# Fitting a minibinder to a glyoxalase-family protein

The starting design is an 87-residue helical minibinder, modelled against a glyoxalase/bleomycin resistance protein/dioxygenase from Actinomycetota. Every structure and binding outcome here is computed, not measured.

Target: MSPIEHRLFQQSWPEGEYRFFQQGFLVDDVLAAAARWARVFGVGPFHVMPAFDQTALHRGAEATITLQVAVAQAGPVQIELIQQHCDRPSVFRDWSRGGTCAFHQLATVTPDYDKKKAHYEGLGYEIVTESLSGRFRVAFVDTVADFGFYTEVVESTPGFLANLGKIARASEAWDGTDPVRMLGPDGRVK

Starting design: STKEKLAEKLLAYAKEQGGAGLAMMNLLINVYLIDDDDDDEISEEDIENIFLDFISVLGLDEDDEEEAEKREEAWELFQEMLEEAKQ

The binder's helix 2 lies across a largely hydrophobic surface, setting L22 against target F52 and F136, M25 against target M49, and I29 against target M49, N163 and I167. Helix 3 rests beside target P158 and A162. Around the edges, binder D35, D46 and D61 form salt bridges with target R169, K166 and R135, respectively.

Each variant is made from, and compared with, the working design, meaning the best so far. All substitutions are in the binder.

## Helix 2 and its surroundings

Does M25Q/L28Y/D35F/S56F improve affinity for the target?

Prediction: No, affinity is steady. Binder Q25 and Y28 both reach target F52, and F56 settles against target R135, F136 and T157. Meanwhile, the salt bridges from binder positions 35 and 46 disappear. Gains and losses may cancel, and the starting design remains the working design.

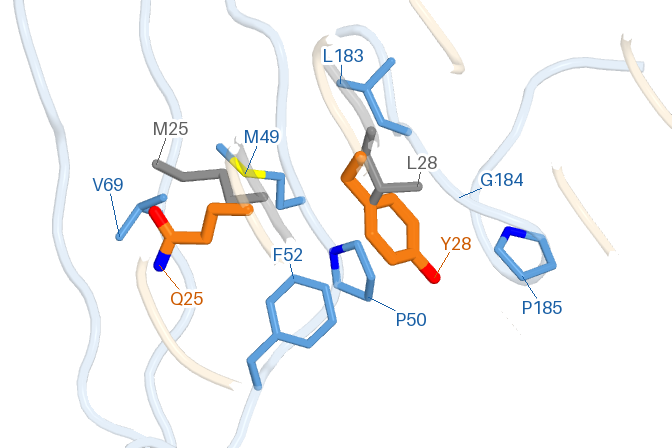
L28Y and M25Q near target M49, P50 and F52, with old side chains gray, new ones orange and target residues blue. Dashes in these pictures mark polar contacts in a single prediction; the description keeps to bonds found in a majority of the models.

How would you characterise the binding outcome of A23G/N30L?

Prediction: Essentially unchanged binding. Binder position 23 gives up its backbone hydrogen bond to target S133. Position 30 trades a backbone hydrogen bond to target K166 for one to N163, while its new leucine leans on K166. This looks like an even exchange, and neither substitution is kept.

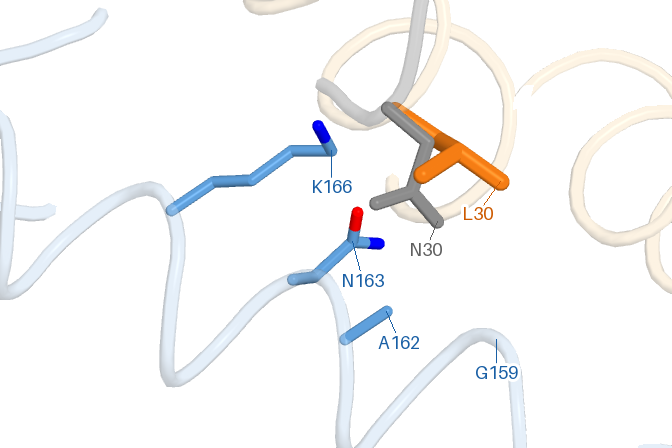
N30L beside target A162, N163 and K166.

Would G21F/N26F/Y32H/N49V disrupt binding?

Prediction: Yes, binding is severely disrupted. The variant cannot be placed reliably, so only the old contacts offer clues. Phenylalanine cannot supply the side-chain hydrogen bonding of binder N26, which bonds to target N163, and a ring replacing binder G21 may crowd the target strand around F52. No single substitution can be blamed.

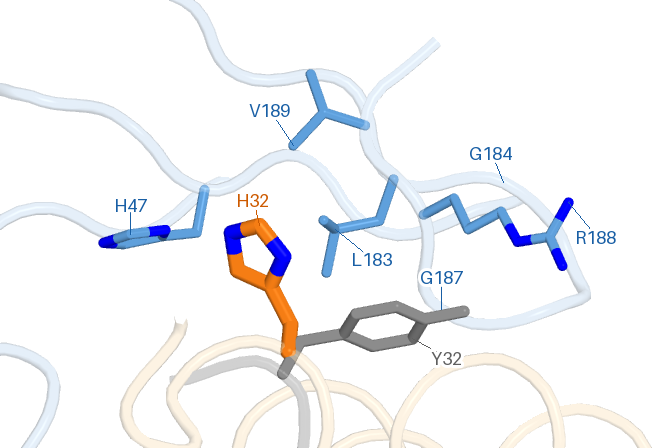
Y32H among target H47, L183, G184 and R188.

Should E4T/G21I be considered a downgrade from the working design?

Prediction: Yes, a large downgrade, with no trustworthy binding arrangement. In the working design, binder E4 rests on target R188, and G21 skims target F52, D53, Q54 and S133. Isoleucine adds branched bulk and restricts the backbone, so this loop may need a small residue, although E4T could also contribute.

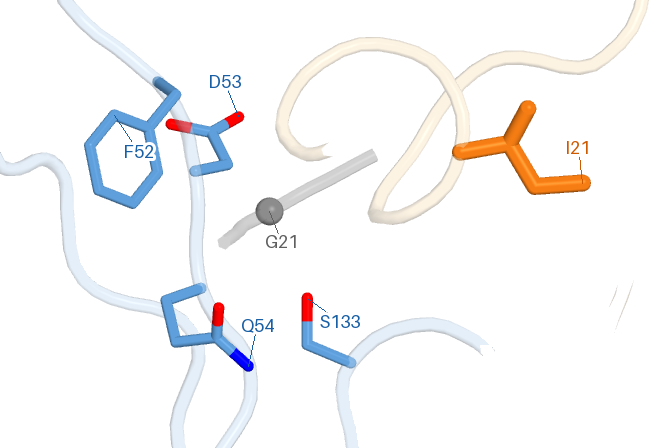
G21I, with the variant overlaid on the earlier design's pose, near target F52, D53, Q54 and S133.

Does E4R/D35H/N49D/S56M raise affinity?

Prediction: No, affinity drops sharply, and the new contacts are uncertain. E4R puts a positive charge where the binder meets target R188, while D35H removes the acidic partner of target R169. Together they plausibly make a poorer match for these basic residues, though the other substitutions may matter too.

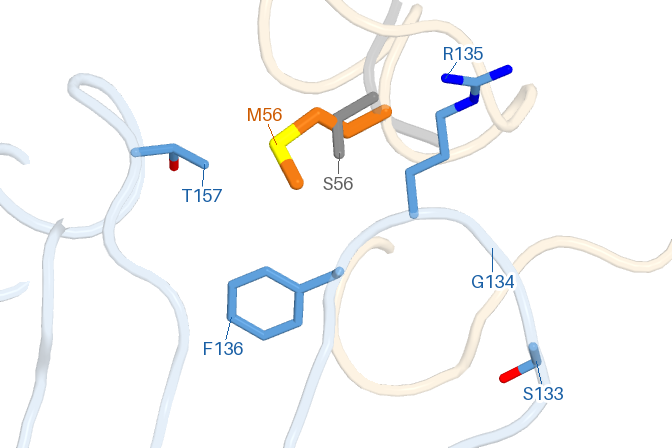
S56M near target R135, F136 and T157.

What happens to binding with E4D/L22Y?

Prediction: Greatly impaired binding, without a dependable pose. Binder L22 normally nestles against target F52 and F136, with backbone hydrogen bonds to Q54 and S133. A rigid tyrosine ring may not fit while those bonds hold. E4D shortens a side chain but keeps its charge, making it the chemically milder change.

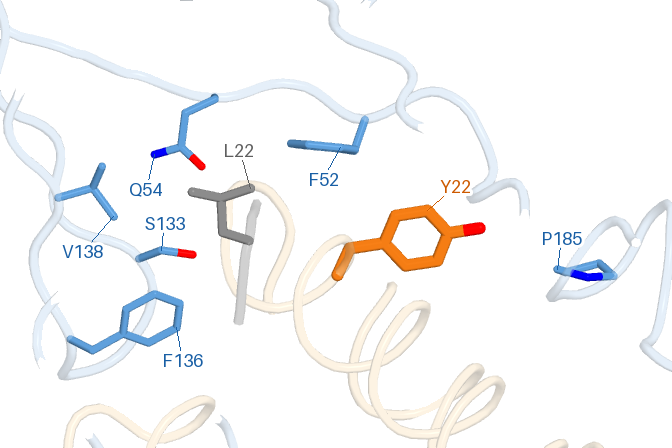
L22Y, superimposed on the earlier design's pose, beside target F52, Q54, S133 and F136.

Would Y32L/L33Y/I34W/L60Q interfere with binding?

Prediction: Yes, binding is disrupted, and the variant's placement is unclear. In the working design, binder Y32 lies against target G184 and R188, and L33 against target H47 and K166, while I34 and L60 only graze the surface. Reshaping three consecutive side chains may spoil the fit where helix 2 ends. The starting design still stands.

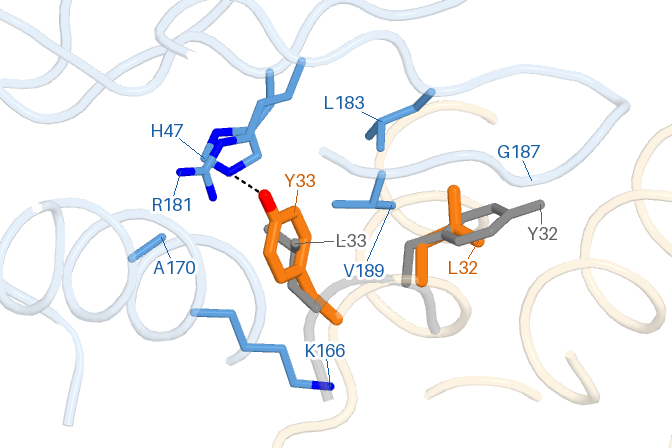
L33Y and Y32L near target H47, K166 and L183.

## Helices 2 and 3 and the adjoining loops

Does M25Q/D53N improve the binder's affinity?

Prediction: Yes, affinity improves greatly. Binder Q25 keeps the contact with target M49 and adds F52. At binder position 53, aspartate hardly reaches target G159, whereas asparagine sits against it and hydrogen-bonds to its backbone. The amide can donate a hydrogen bond, which charged aspartate cannot, and is cheaper to bury. Elsewhere, binder A20, G21 and N30 gain hydrogen bonds to target S133, D53 and N163, respectively.

M25Q also appears in the neutral first variant, which hints that D53N matters more, but neither is tested alone. Both enter the working design.

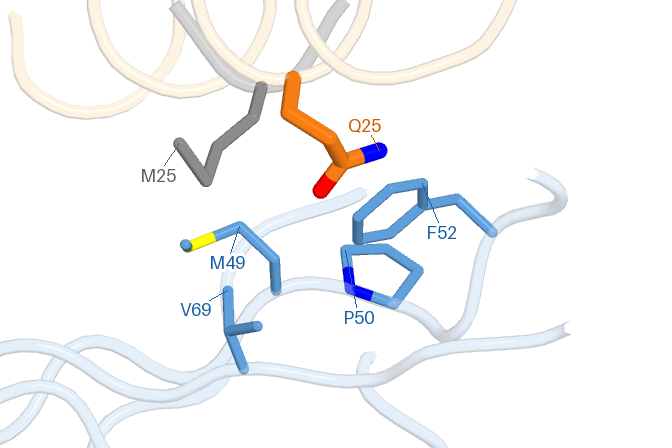
M25Q beside target M49, P50 and F52.

How does binding fare with D35Y/E62I?

Prediction: Strongly impaired binding. In the new working design, binder D35 only brushes target K166 and R169, and E62 brushes P158. Neither replacement holds a contact. Binder L33 loses target L183, while N26 gains target F136. These small shifts do not explain so large a drop, and the variant is set aside.

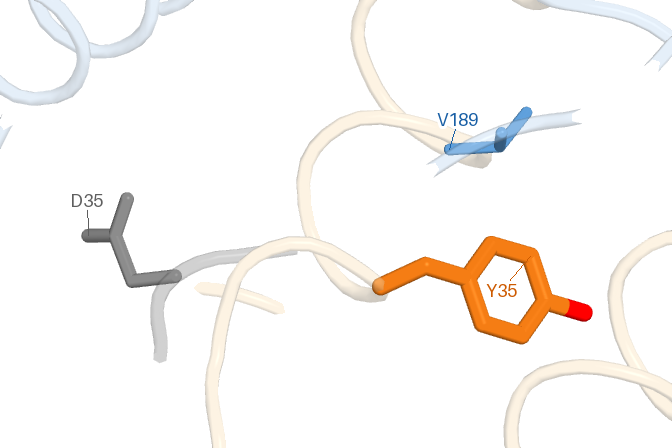
D35Y, with the old binder overlaid on the new pose, shown with target V189.

Would G21S/Q25M/N53D/M81L disrupt binding?

Prediction: Yes, badly, and no reliable pose emerges. The variant reverses both adopted substitutions, removing the amides that meet target F52 and G159, which may be explanation enough. It also alters binder G21, whose backbone bonds to that of target D53. Binder M81 has no lasting target contact to lose.

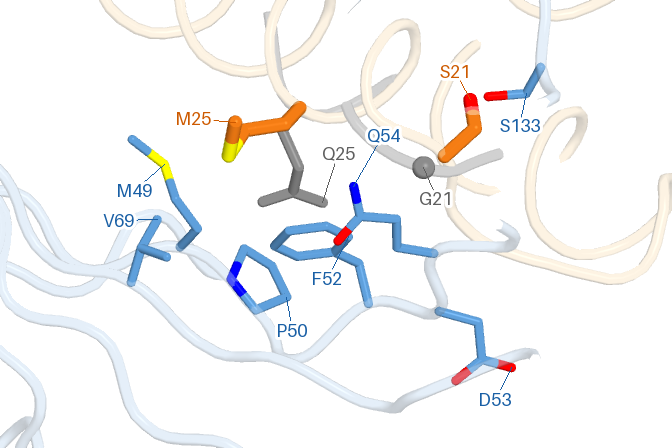
Q25M and G21S near target M49, F52, D53 and S133.

Is Q25F/N26D a step down from the working design?

Prediction: Yes, a steep downgrade, leaving the binding arrangement unresolved. Binder Q25 fits against target M49 and F52, where a phenyl ring may be too bulky. Binder N26 has a backbone hydrogen bond to target N163, and aspartate there would bring a charge close to hydrophobic target F136. Either change could be responsible, and neither is kept.

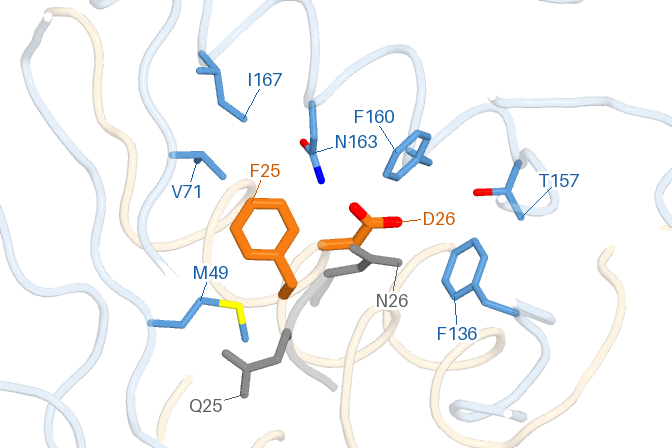
N26D and Q25F among target M49, F136, F160 and N163.

Should we count L22Q/S56D as a downgrade?

Prediction: No, an upgrade. Binder Q22 gives up leucine's packing against target F52, Q54, F136 and V138, yet retains the backbone hydrogen bonds to Q54 and S133. Binder D56 keeps its backbone bond to target R135, now fits against R135, F136 and T157, and hydrogen-bonds to T157. Binder L52 also picks up target P158.

A carboxylate is a good partner for threonine's hydroxyl, so firmer seating of helix 3 may outweigh the lost packing. Both substitutions are carried forward.

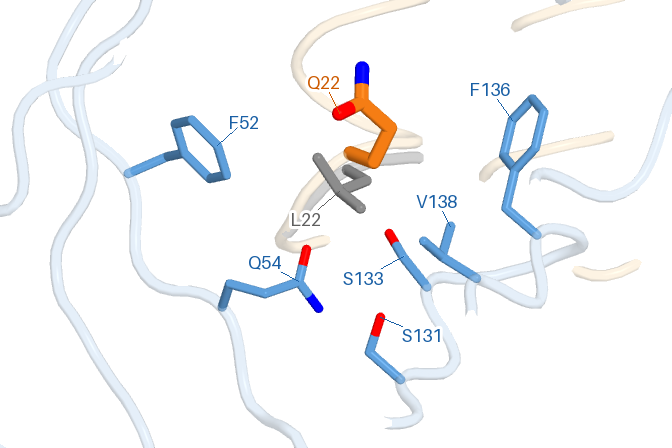
L22Q beside target F52, Q54, S133 and F136.

## The rim and the far end of helix 2

Does E4D/N30S/E44D/D61S increase affinity?

Prediction: Yes, affinity improves. Binder D4 and E8 now meet target P185, and binder M24 and L28 gain target F52. There are costs: S30 loses the hydrogen bond to target N163, S61 loses the salt bridge to target R135, and helix 3 sheds some packing. Binder position 44 stays unengaged.

The binder may be settling toward P185 and F52, though no substitution can take sole credit. All four join the working design. Since E4D is tolerated here, L22Y becomes the likelier cause of that earlier pair's decline.

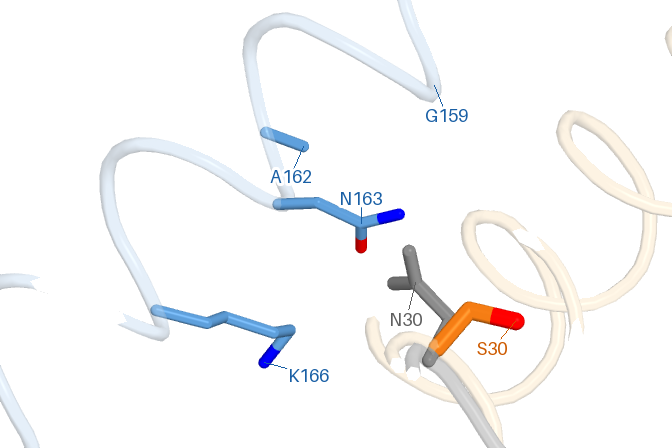
N30S near target A162, N163 and K166.

How would you describe binding after L28W/I29G/S30L/D35Y?

Prediction: Impaired binding. Glycine removes the side chain with which binder I29 contacts target M49, N163 and I167, and it tends to destabilise helices. Binder Y35 touches target R188 in place of the salt bridges to K166 and R169, and D4 and E8 leave target P185. New contacts from W28 to target M49 and G184, and from L30 to K166, apparently cannot compensate. The variant is dropped.

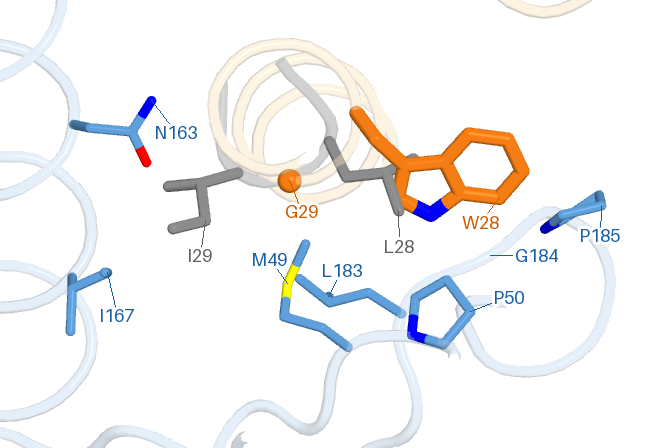
L28W and I29G among target M49, P50, I167 and G184.

Would G21S/Y32T disturb binding to the target?

Prediction: No, binding looks undisturbed. Binder S21 touches target S133 but loses the backbone bond to target D53. Binder T32 meets target H47 instead of L183 and G184, which binder K3 and D4 now engage. Helix 1 may therefore cover for the missing tyrosine, and serine seems small enough for position 21. The working design stays as it is.

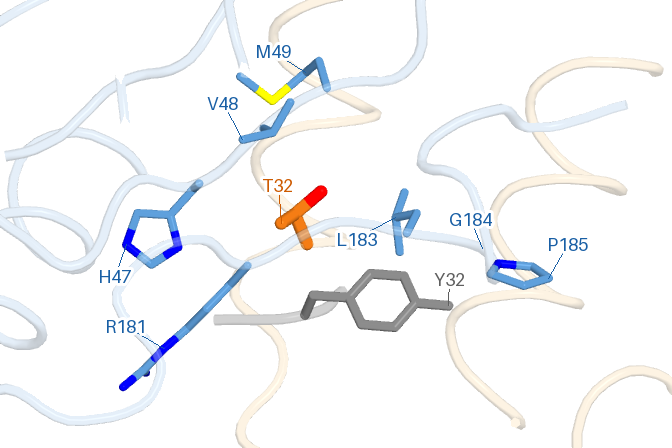
Y32T near target H47, L183 and G184.

Is N26H/L33Y/I34V/N53D a downgrade from the working design?

Prediction: Yes, a major downgrade. Binder H26 adds a contact with target F160, Y33 adds a hydrogen bond to target H47, and V34 remains peripheral. However, aspartate at binder position 53 loses the hydrogen bonds to target G159 and N163, and binder A20, Q22 and A23 all lose their backbone bonds to target S133. Both variants containing N53D fare much worse, which supports a role for the amide without isolating it.

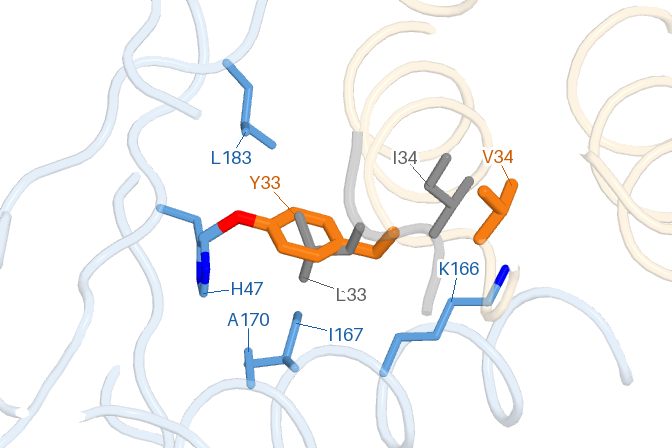
L33Y and I34V beside target H47, K166 and L183.

## The whole interface

The best design carries E4D/L22Q/M25Q/N30S/E44D/D53N/S56D/D61S and is predicted to bind far better than the start, with a confidently modelled interface.

Final design: STKDKLAEKLLAYAKEQGGAGQAMQNLLISVYLIDDDDDDEISDEDIENIFLNFIDVLGLSEDDEEEAEKREEAWELFQEMLEEAKQ

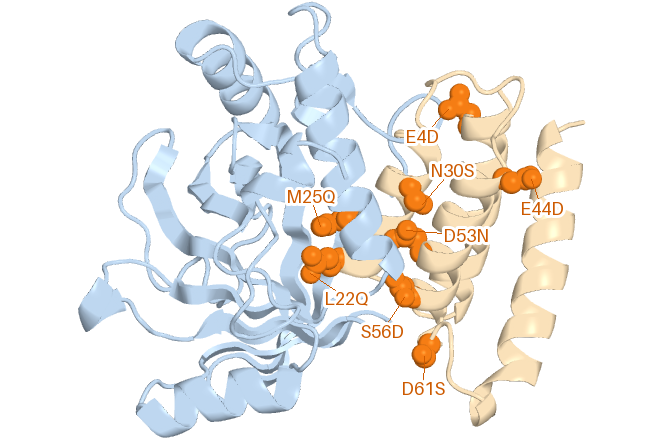
The final complex, with the target pale blue, the binder pale orange and side chains that differ from the start as orange spheres.

The predictions favor a binder whose residues 20 to 23 lie close enough for backbone hydrogen bonds to target S133 and D53, with a small residue at 21 and glutamine or leucine at 22. Further along, they favor Q25 against target M49 and F52, N26 by target F136 and N163, and hydrophobic side chains at 24, 28, 29 and 33 covering target F52, P50, M49, I167 and H47. Helix 1 adds packing on target P185.

On helix 3, the preferred pattern is a neutral amide at 53 for target G159 and N163, and aspartate at 56 for target T157. Acidic binder residues at 35, 46 and 62 complement target R169, K166 and R135, although individual salt bridges are sometimes dispensable.

The predictions discourage bulk at binder position 21, aromatic rings at 22, 25, 26 or 33, aspartate at 26 or 53, glycine at 29 and tyrosine at 35. Each of these preferences is inferred from substitutions made in combination.